A nanobody against the bacterial ribosomal protein uL22

The target is the bacterial large ribosomal subunit protein uL22, possibly one domain of it: MEAKAVARYIRMAPRKSRVIVDLIRGKYVDEAMETLRFTGRRAAGPVQKVLASAIANAKVKFDAKVDILYIKEAFVDKGPTLRRFMPRAMGRATRINKMTSHITVVVAERQ

The starting binder is a nanobody, numbered sequentially along the chain shown rather than by an antibody scheme: EVQLVESGGGLVQPGGSLRLSCAASDYTSSISTTGWYRQAPGKGREFVAAILRAGLTFYADSVKGRFTISRDNSKNTVYLQMNSLRAEDTAVYYCAASLRRNRNKDYWGQGTQVTVSS

Structure prediction before any mutation:
Amino acid sequence: MEAKAVARYIRMAPRKSRVIVDLIRGKYVDEAMETLRFTGRRAAGPVQKVLASAIANAKVKFDAKVDILYIKEAFVDKGPTLRRFMPRAMGRATRINKMTSHITVVVAERQ
Amino acid sequence: EVQLVESGGGLVQPGGSLRLSCAASDYTSSISTTGWYRQAPGKGREFVAAILRAGLTFYADSVKGRFTISRDNSKNTVYLQMNSLRAEDTAVYYCAASLRRNRNKDYWGQGTQVTVSS
Repeated sequence: MEAKAVARYIRMAPRKSRVIVDLIRGKYVDEAMETLRFTGRRAAGPVQKVLASAIANAKVKFDAKVDILYIKEAFVDKGPTLRRFMPRAMGRATRINKMTSHITVVVAERQ
Repeated sequence: EVQLVESGGGLVQPGGSLRLSCAASDYTSSISTTGWYRQAPGKGREFVAAILRAGLTFYADSVKGRFTISRDNSKNTVYLQMNSLRAEDTAVYYCAASLRRNRNKDYWGQGTQVTVSS
């Protein structure tokens, strides 16, 4: 029995998000939350929200015992790159590229 | 080794409020999760709410928006604030905790009766 949550279109480069999910993969969810709370990295916020959603989904789906929930899978997919233009003098525009991420967390009970 | 003592139960009218307390010998060193469960006559024990060591909270759908779980580490106490009480909330309420070193073993309090009646 497992539960999943996904956050899409997070305004963060996939590499930065992957650093955070690598810290928590395989941990019990309560330990992972502590790790995320105290890391101080900007990418930790979105990962905390996805993990909280995955835990809530596990409680709904199979009445999970949170004490034994662990992060079975955690990964980041590259989302679309958002292109923006900033107007400049003489009719020119500067292209600004902003990467996005899709963050997935899967939790399951550990026996 | 961990002892849990519930208090705050009683008789209350529908729509009323009650605050349950769960005092423990140590909430801050080794506990992974503290929660509230309830058991009505003739029914199995059901989950009500839980709080993780890091402060994240979870609620059964039947109590969302009405009950709030919180923790005061200075008093080694977890609270359940119960508002807008209904007859179907009548049950013995139990506090339970699990330790990080032995997550498959739960520690339970003795229970406190909550009765919602006119």

Every structure and every binding outcome below was computed from modeled complexes of the two proteins; nothing was measured.

1. The first variant was Leu99→Ile, made in the starting design, which served as the first working design. Leu99 sits in CDR3 and had no steady contact with the target. Once this variant was considered, binding was expected to decrease greatly relative to the working design, which stayed as it was. The model no longer settled on a reliable placement for the binder. The contacts do not explain this, since the leucine touched nothing on the target; a role in shaping the loop is possible but unproven.

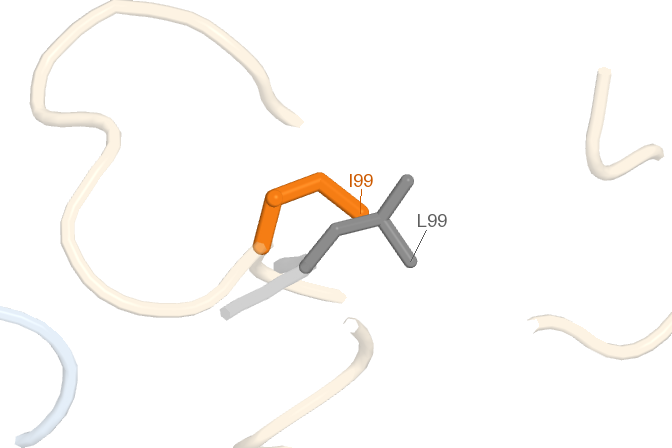
Leu99→Ile laid onto the earlier design's pose, with the old side chain gray and the new one orange; no target residue is close enough to be drawn. Dashes in these pictures mark polar contacts in a single prediction; the description keeps to bonds found in a majority of the models.

2. Next came Thr33→Val in CDR1. The binder's Thr33 hydrogen-bonded to the target's Asp67 and packed against it. After the replacement, the binder was predicted to show a large loss in affinity relative to the working design, so threonine was kept. No dependable pose emerged from which to read new contacts. Valine is close to threonine in size but has no hydroxyl, so losing the polar contact with Asp67 may have mattered in this design.

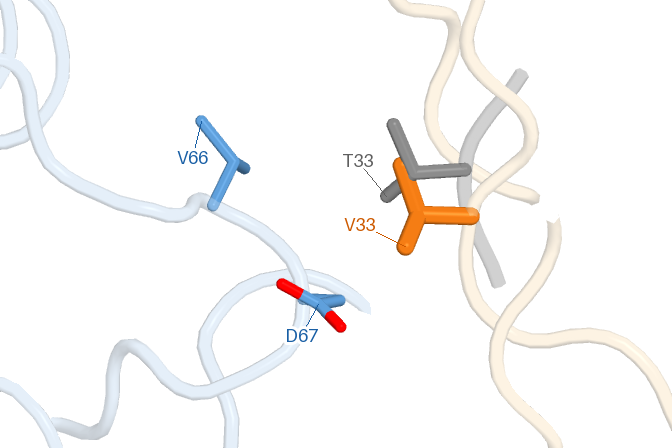
Thr33→Val, with the target's Val66 and Asp67.

3. Ala54→Glu changed a small CDR2 residue. Ala54 packed against the target's Met33 and Glu34, and its backbone hydrogen-bonded to Arg37. With glutamate there, the complex was predicted to form less readily, a plain loss, and alanine was retained. Glu54 still packed against Met33, but the contacts with Glu34 and Arg37 were gone. A likely reason is that a larger, negatively charged side chain was poorly suited to a place beside the target's own Glu34.

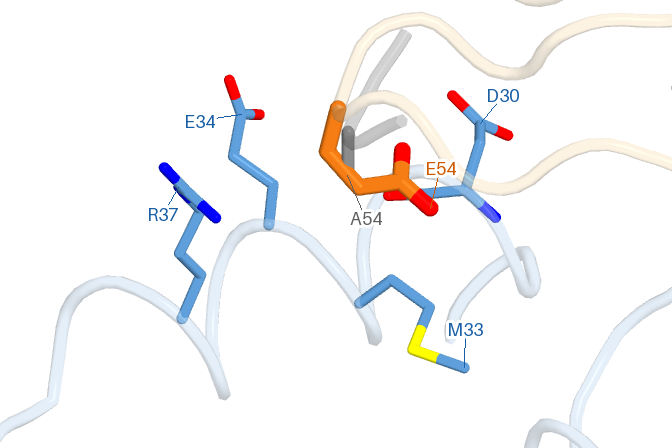
Ala54→Glu, with the target's Asp30, Met33, Glu34 and Arg37.

4. Ala54→Trp put a very large aromatic side chain at the same position, in place of the alanine that rested on Met33 and Glu34 and bonded to Arg37 through its backbone. Here is what the replacement was predicted to do to this binder: it lowered affinity severely, and alanine stayed. The modeled complex lost its well-defined arrangement. Size is the probable problem, as tryptophan needs far more room than alanine.

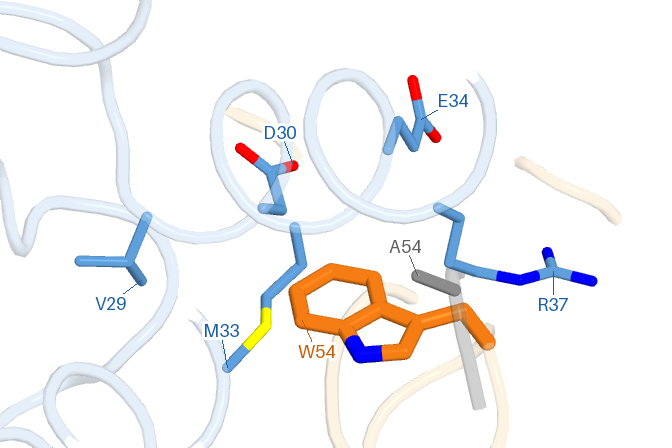
Ala54→Trp, with the target's Val29, Asp30, Met33, Glu34 and Arg37.

5. Leu52→His altered another CDR2 residue. Leu52 packed against the target's Asp30 and Val66. Within the binding region, this replacement was predicted to disfavor binding strongly, and the working design did not change. The prediction gave no trustworthy position for the histidine. Histidine is more polar than leucine, so it was probably a weaker partner for the nonpolar Val66.

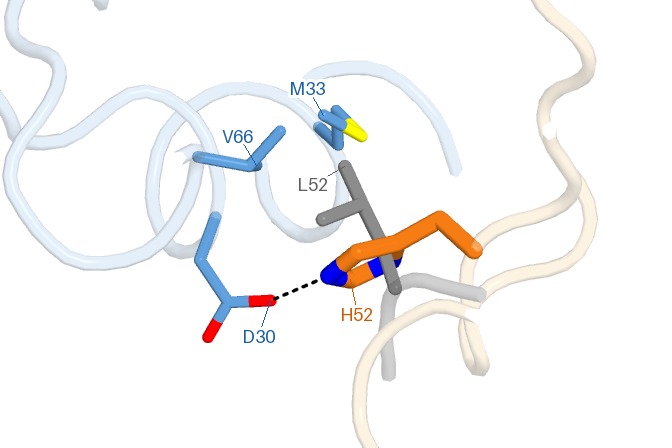
Leu52→His, with the target's Asp30, Met33 and Val66.

6. Arg53→Lys exchanged one positively charged residue for another in CDR2, where Arg53 formed a salt bridge with the target's Glu34. Introduced into the working design, it was predicted to produce a large loss in binding, and arginine was kept. The binder could no longer be placed with confidence. Since lysine keeps the positive charge, charge alone seems not to have been enough; arginine's broader charged group may suit Glu34 better.

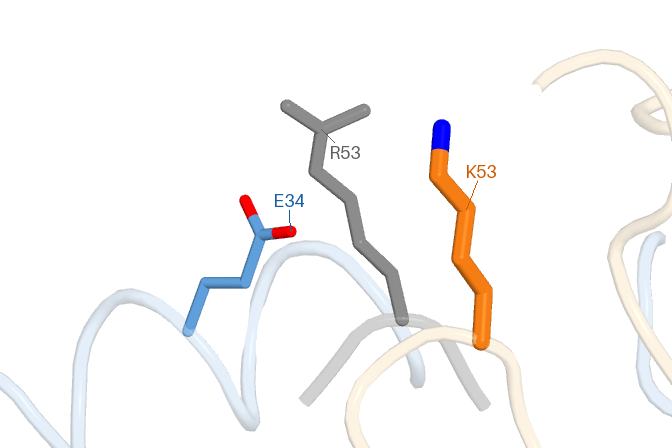
Arg53→Lys, with the target's Glu34.

7. Leu52→Val returned to the residue that packed against Asp30 and Val66, this time keeping it nonpolar but making it smaller. Once this variant was considered, binding was expected to fall far below that of the working design, so leucine remained. Again there was no reliable pose to interpret. Valine is shorter than leucine, and it may have filled the space beside the target less well.

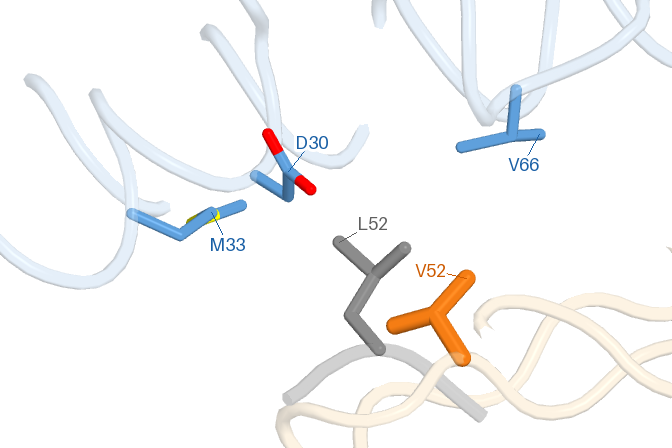
Leu52→Val, with the target's Asp30, Met33 and Val66.

8. Asp106→Arg reversed a charge in CDR3. Asp106 formed a salt bridge with the target's Lys65 but also lay close to Asp67, which carries the same negative charge. After the replacement, the binder was predicted to show a plain gain in affinity over the working design, and Arg106 was carried forward. The new arginine formed a salt bridge with Asp67. The likely reason is that an unfavorable pairing of like charges gave way to an attractive one, which outweighed the lost bridge to Lys65.

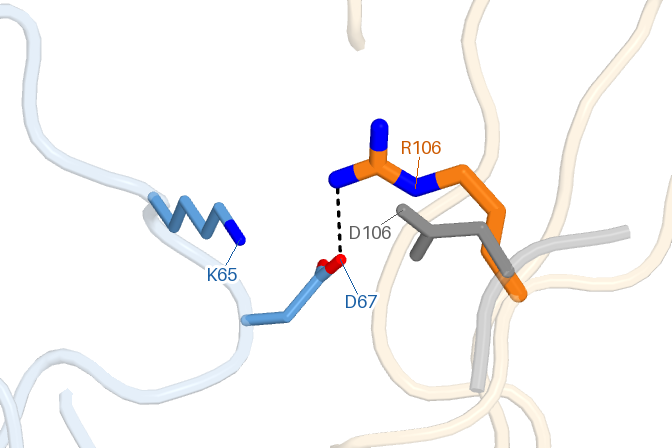
Asp106→Arg, with the target's Lys65 and Asp67.

9. Phe58→Tyr, in CDR2, added a hydroxyl to an aromatic ring that packed against the target's Ile55. With this replacement, the complex was predicted to form less readily than that of the new working design, a plain loss, and phenylalanine was kept. Tyr58 still packed against Ile55, while Ala54 lost its packing against Glu34. The added polar group may have been unwelcome beside a nonpolar residue, though the contacts show only a small change.

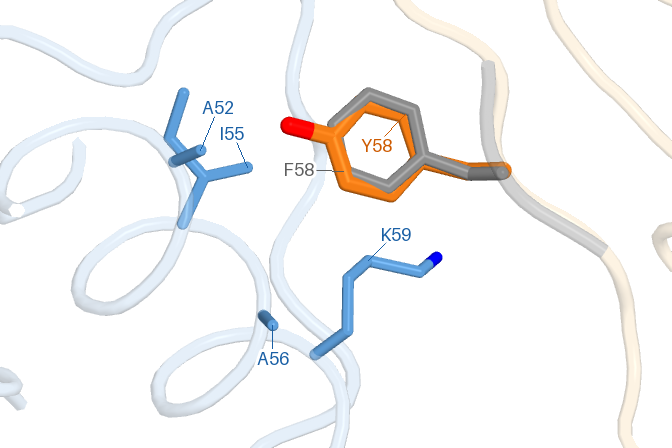
Phe58→Tyr, with the target's Ala52, Ile55, Ala56 and Lys59.

10. Arg100→Tyr replaced a CDR3 arginine that formed salt bridges with the target's Asp30 and Glu34 and packed against Glu31. Here is the predicted effect on this binder: affinity dropped sharply, and the arginine stayed. The model found no stable answer for how the variant would sit. Tyrosine carries no positive charge to pair with these acidic residues, which probably accounts for much of the loss.

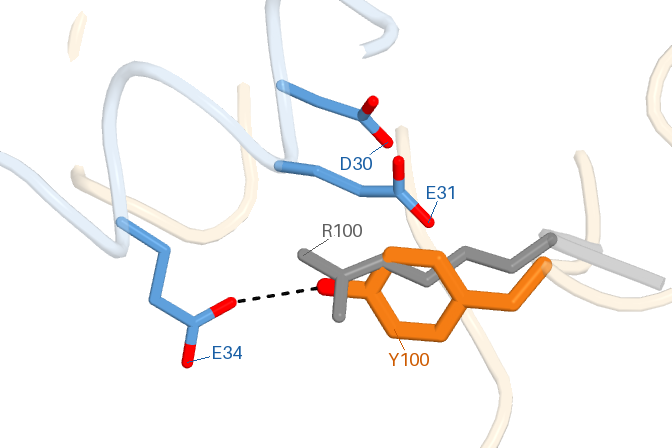
Arg100→Tyr, with the target's Asp30, Glu31 and Glu34.

11. Ser32→Thr added a methyl group in CDR1, where Ser32 made only slight contact with the target's Asp30 and Asp67. Within the binding region, this replacement was predicted to have a roughly neutral influence on binding, and serine was retained. Thr32 packed against Asp30 and hydrogen-bonded to Asp67, but the binder's Phe47 lost its packing against Lys59. The gains and the loss may have offset each other.

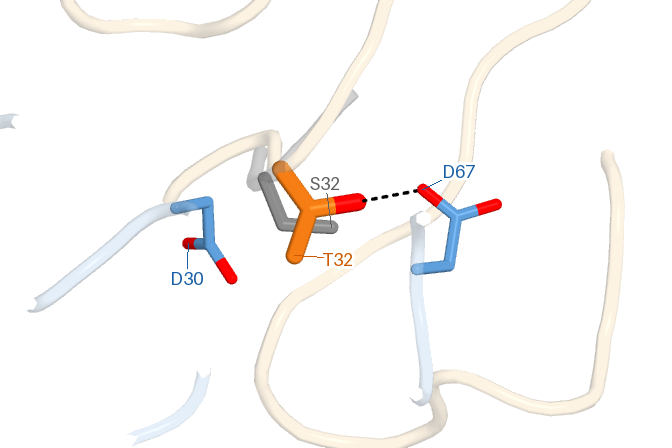
Ser32→Thr, with the target's Asp30 and Asp67.

12. Leu52→Val was tried again, now in the working design that carried Arg106. Here Leu52 packed against the target's Asp30. Introduced into this design, the replacement was predicted to produce a large loss in binding, and leucine was kept. As with the earlier valine variant, the pose was too uncertain to give contacts. The shorter side chain remains the plausible cause.

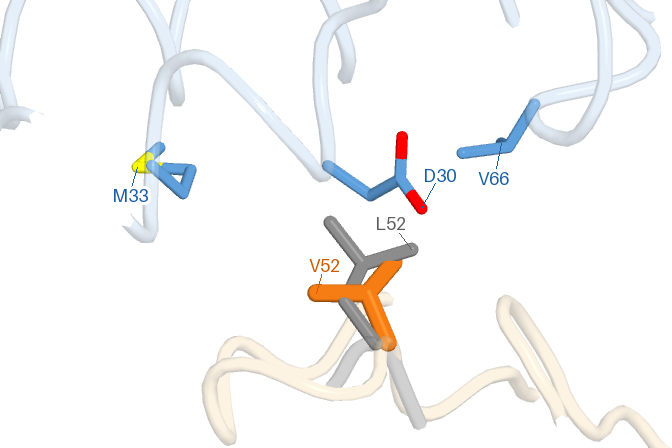
Leu52→Val in the later working design, with the target's Asp30, Met33 and Val66.

13. Arg100→Ser put a small, uncharged residue where the arginine bridged to Asp30 and Glu34 and packed against Glu31. Once this variant was considered, binding was expected to decrease plainly relative to the working design, which was left unchanged. Ser100 made only faint contact with Asp30, although Leu52 gained packing against Val66. The lost salt bridges probably cost more than that new packing returned.

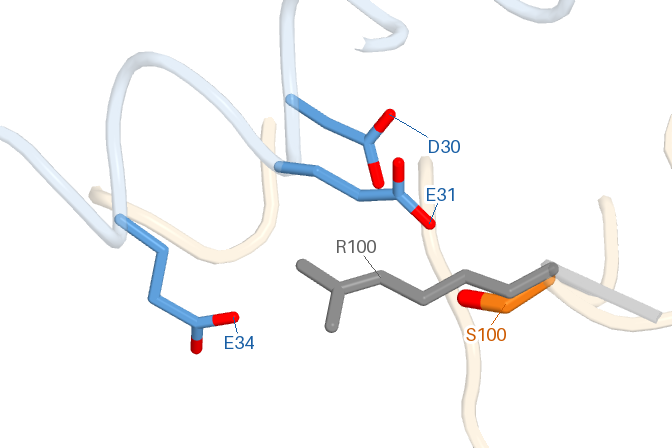
Arg100→Ser, with the target's Asp30, Glu31 and Glu34.

14. Phe58→Pro replaced the ring that packed against Ile55 with a compact, rigid residue. After this change, the binder was predicted to show a large loss in affinity relative to the working design, and phenylalanine stayed. No convincing complex was modeled. Proline restricts the backbone and offers a smaller nonpolar surface than phenylalanine, and either could have contributed.

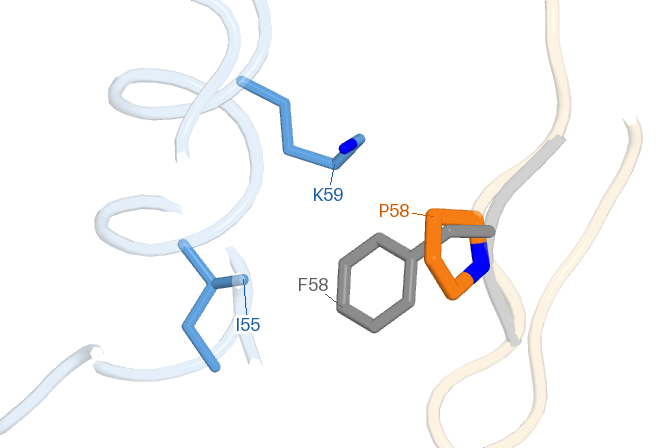
Phe58→Pro laid onto the earlier design's pose, with the target's Ile55 and Lys59.

15. Phe58→Arg placed a long, positively charged side chain at the position that packed against Ile55. With arginine there, the complex was predicted to form far less readily, and the replacement was not adopted. The binder's placement became unreliable. A charged group is a poor match for nonpolar Ile55, which is the simplest explanation.

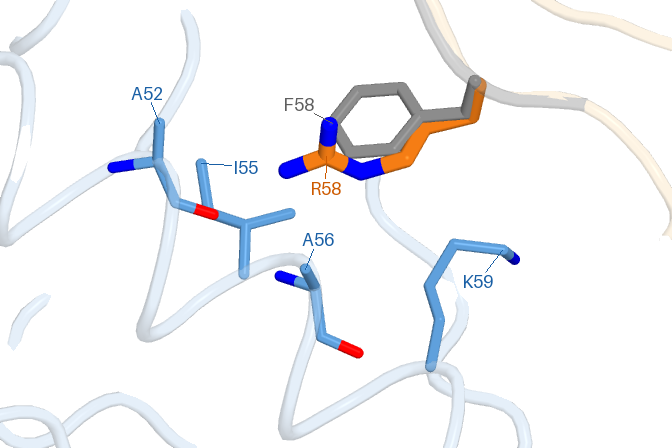
Phe58→Arg laid onto the earlier design's pose, with the target's Ala52, Ile55, Ala56 and Lys59.

16. Phe58→Leu exchanged the aromatic ring against Ile55 for a smaller, flexible nonpolar side chain. Here is what it was predicted to do to this binder: it raised affinity plainly, and Leu58 joined the working design. The leucine packed against both Ile55 and Val66. Its nonpolar character and shape probably suited these two aliphatic neighbors.

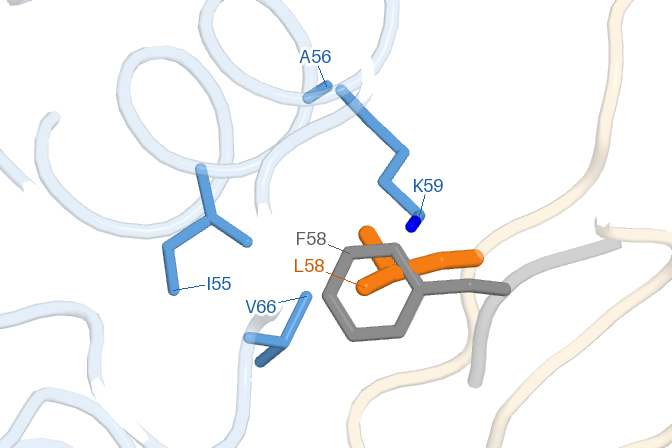
Phe58→Leu, with the target's Ile55, Ala56, Lys59 and Val66.

17. Thr33→Val was tested again, now with Arg106 and Leu58 in place. Thr33 still hydrogen-bonded to Asp67 and packed against it. Within the binding region, the replacement was predicted to favor binding, a plain gain, and Val33 was carried forward. Val33 packed against Val66, and Leu52 gained packing against Val29; Ser32 lost its hydrogen bond to Asp67, and Arg103 its packing there. Added nonpolar contact may have outweighed the lost polar ones. The same replacement had failed in the starting design, so its effect appears to depend on the surroundings, but which earlier change made the difference was not isolated.

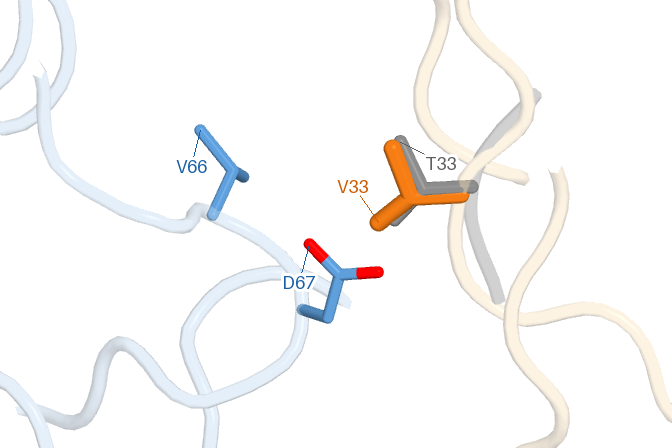
Thr33→Val in the later working design, with the target's Val66 and Asp67.

The best design overall was this last one, which combined Asp106→Arg, Phe58→Leu and Thr33→Val and was predicted to bind far better than the starting design: EVQLVESGGGLVQPGGSLRLSCAASDYTSSISVTGWYRQAPGKGREFVAAILRAGLTLYADSVKGRFTISRDNSKNTVYLQMNSLRAEDTAVYYCAASLRRNRNKRYWGQGTQVTVSS

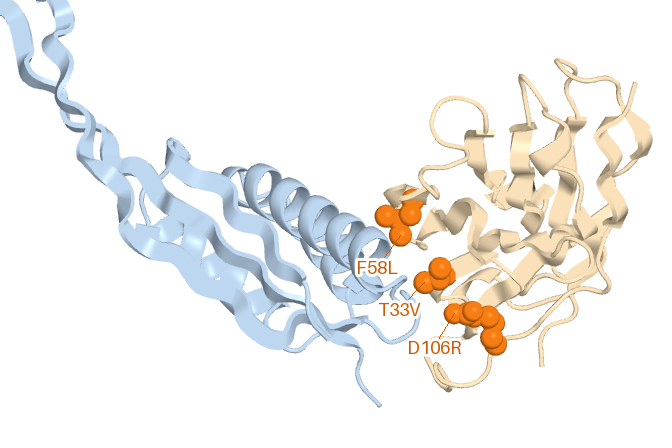
The whole final complex, with the target pale blue, the binder pale orange, and the side chains that differ from the start shown as orange spheres.

What this target wants from a binder

The predictions favor a binder that joins positive charge to close nonpolar packing. The target offers acidic residues, and arginines in the binder answer them: Arg53 pairs with Glu34, Arg100 with Asp30 and Glu34, Arg103 with Asp30 and Glu31, and Arg106 with Asp67. Lysine did not substitute at position 53, and neither tyrosine nor serine did at position 100. Arg103 was never varied, so its importance is only suggested by its contacts. At position 106, an acid beside Asp67 is best avoided.

Between these charges, the predictions favor aliphatic side chains. Leucine at position 52 outperformed histidine and valine, and leucine at position 58 reached both Ile55 and Val66, where tyrosine, proline and arginine all did worse than phenylalanine. Valine at position 33 is favored only alongside Arg106 and Leu58; in the starting design, threonine was preferred. Position 54 calls for a small residue, since glutamate and tryptophan both weakened predicted binding.

Two cautions remain. Leu99 touched nothing on the target, yet even isoleucine there was predicted to be very harmful, so a residue without contacts is not automatically free to change. And a replacement that fails in one design can be worth testing again after its neighbors have changed, as position 33 showed, though position 52 gave the same answer both times.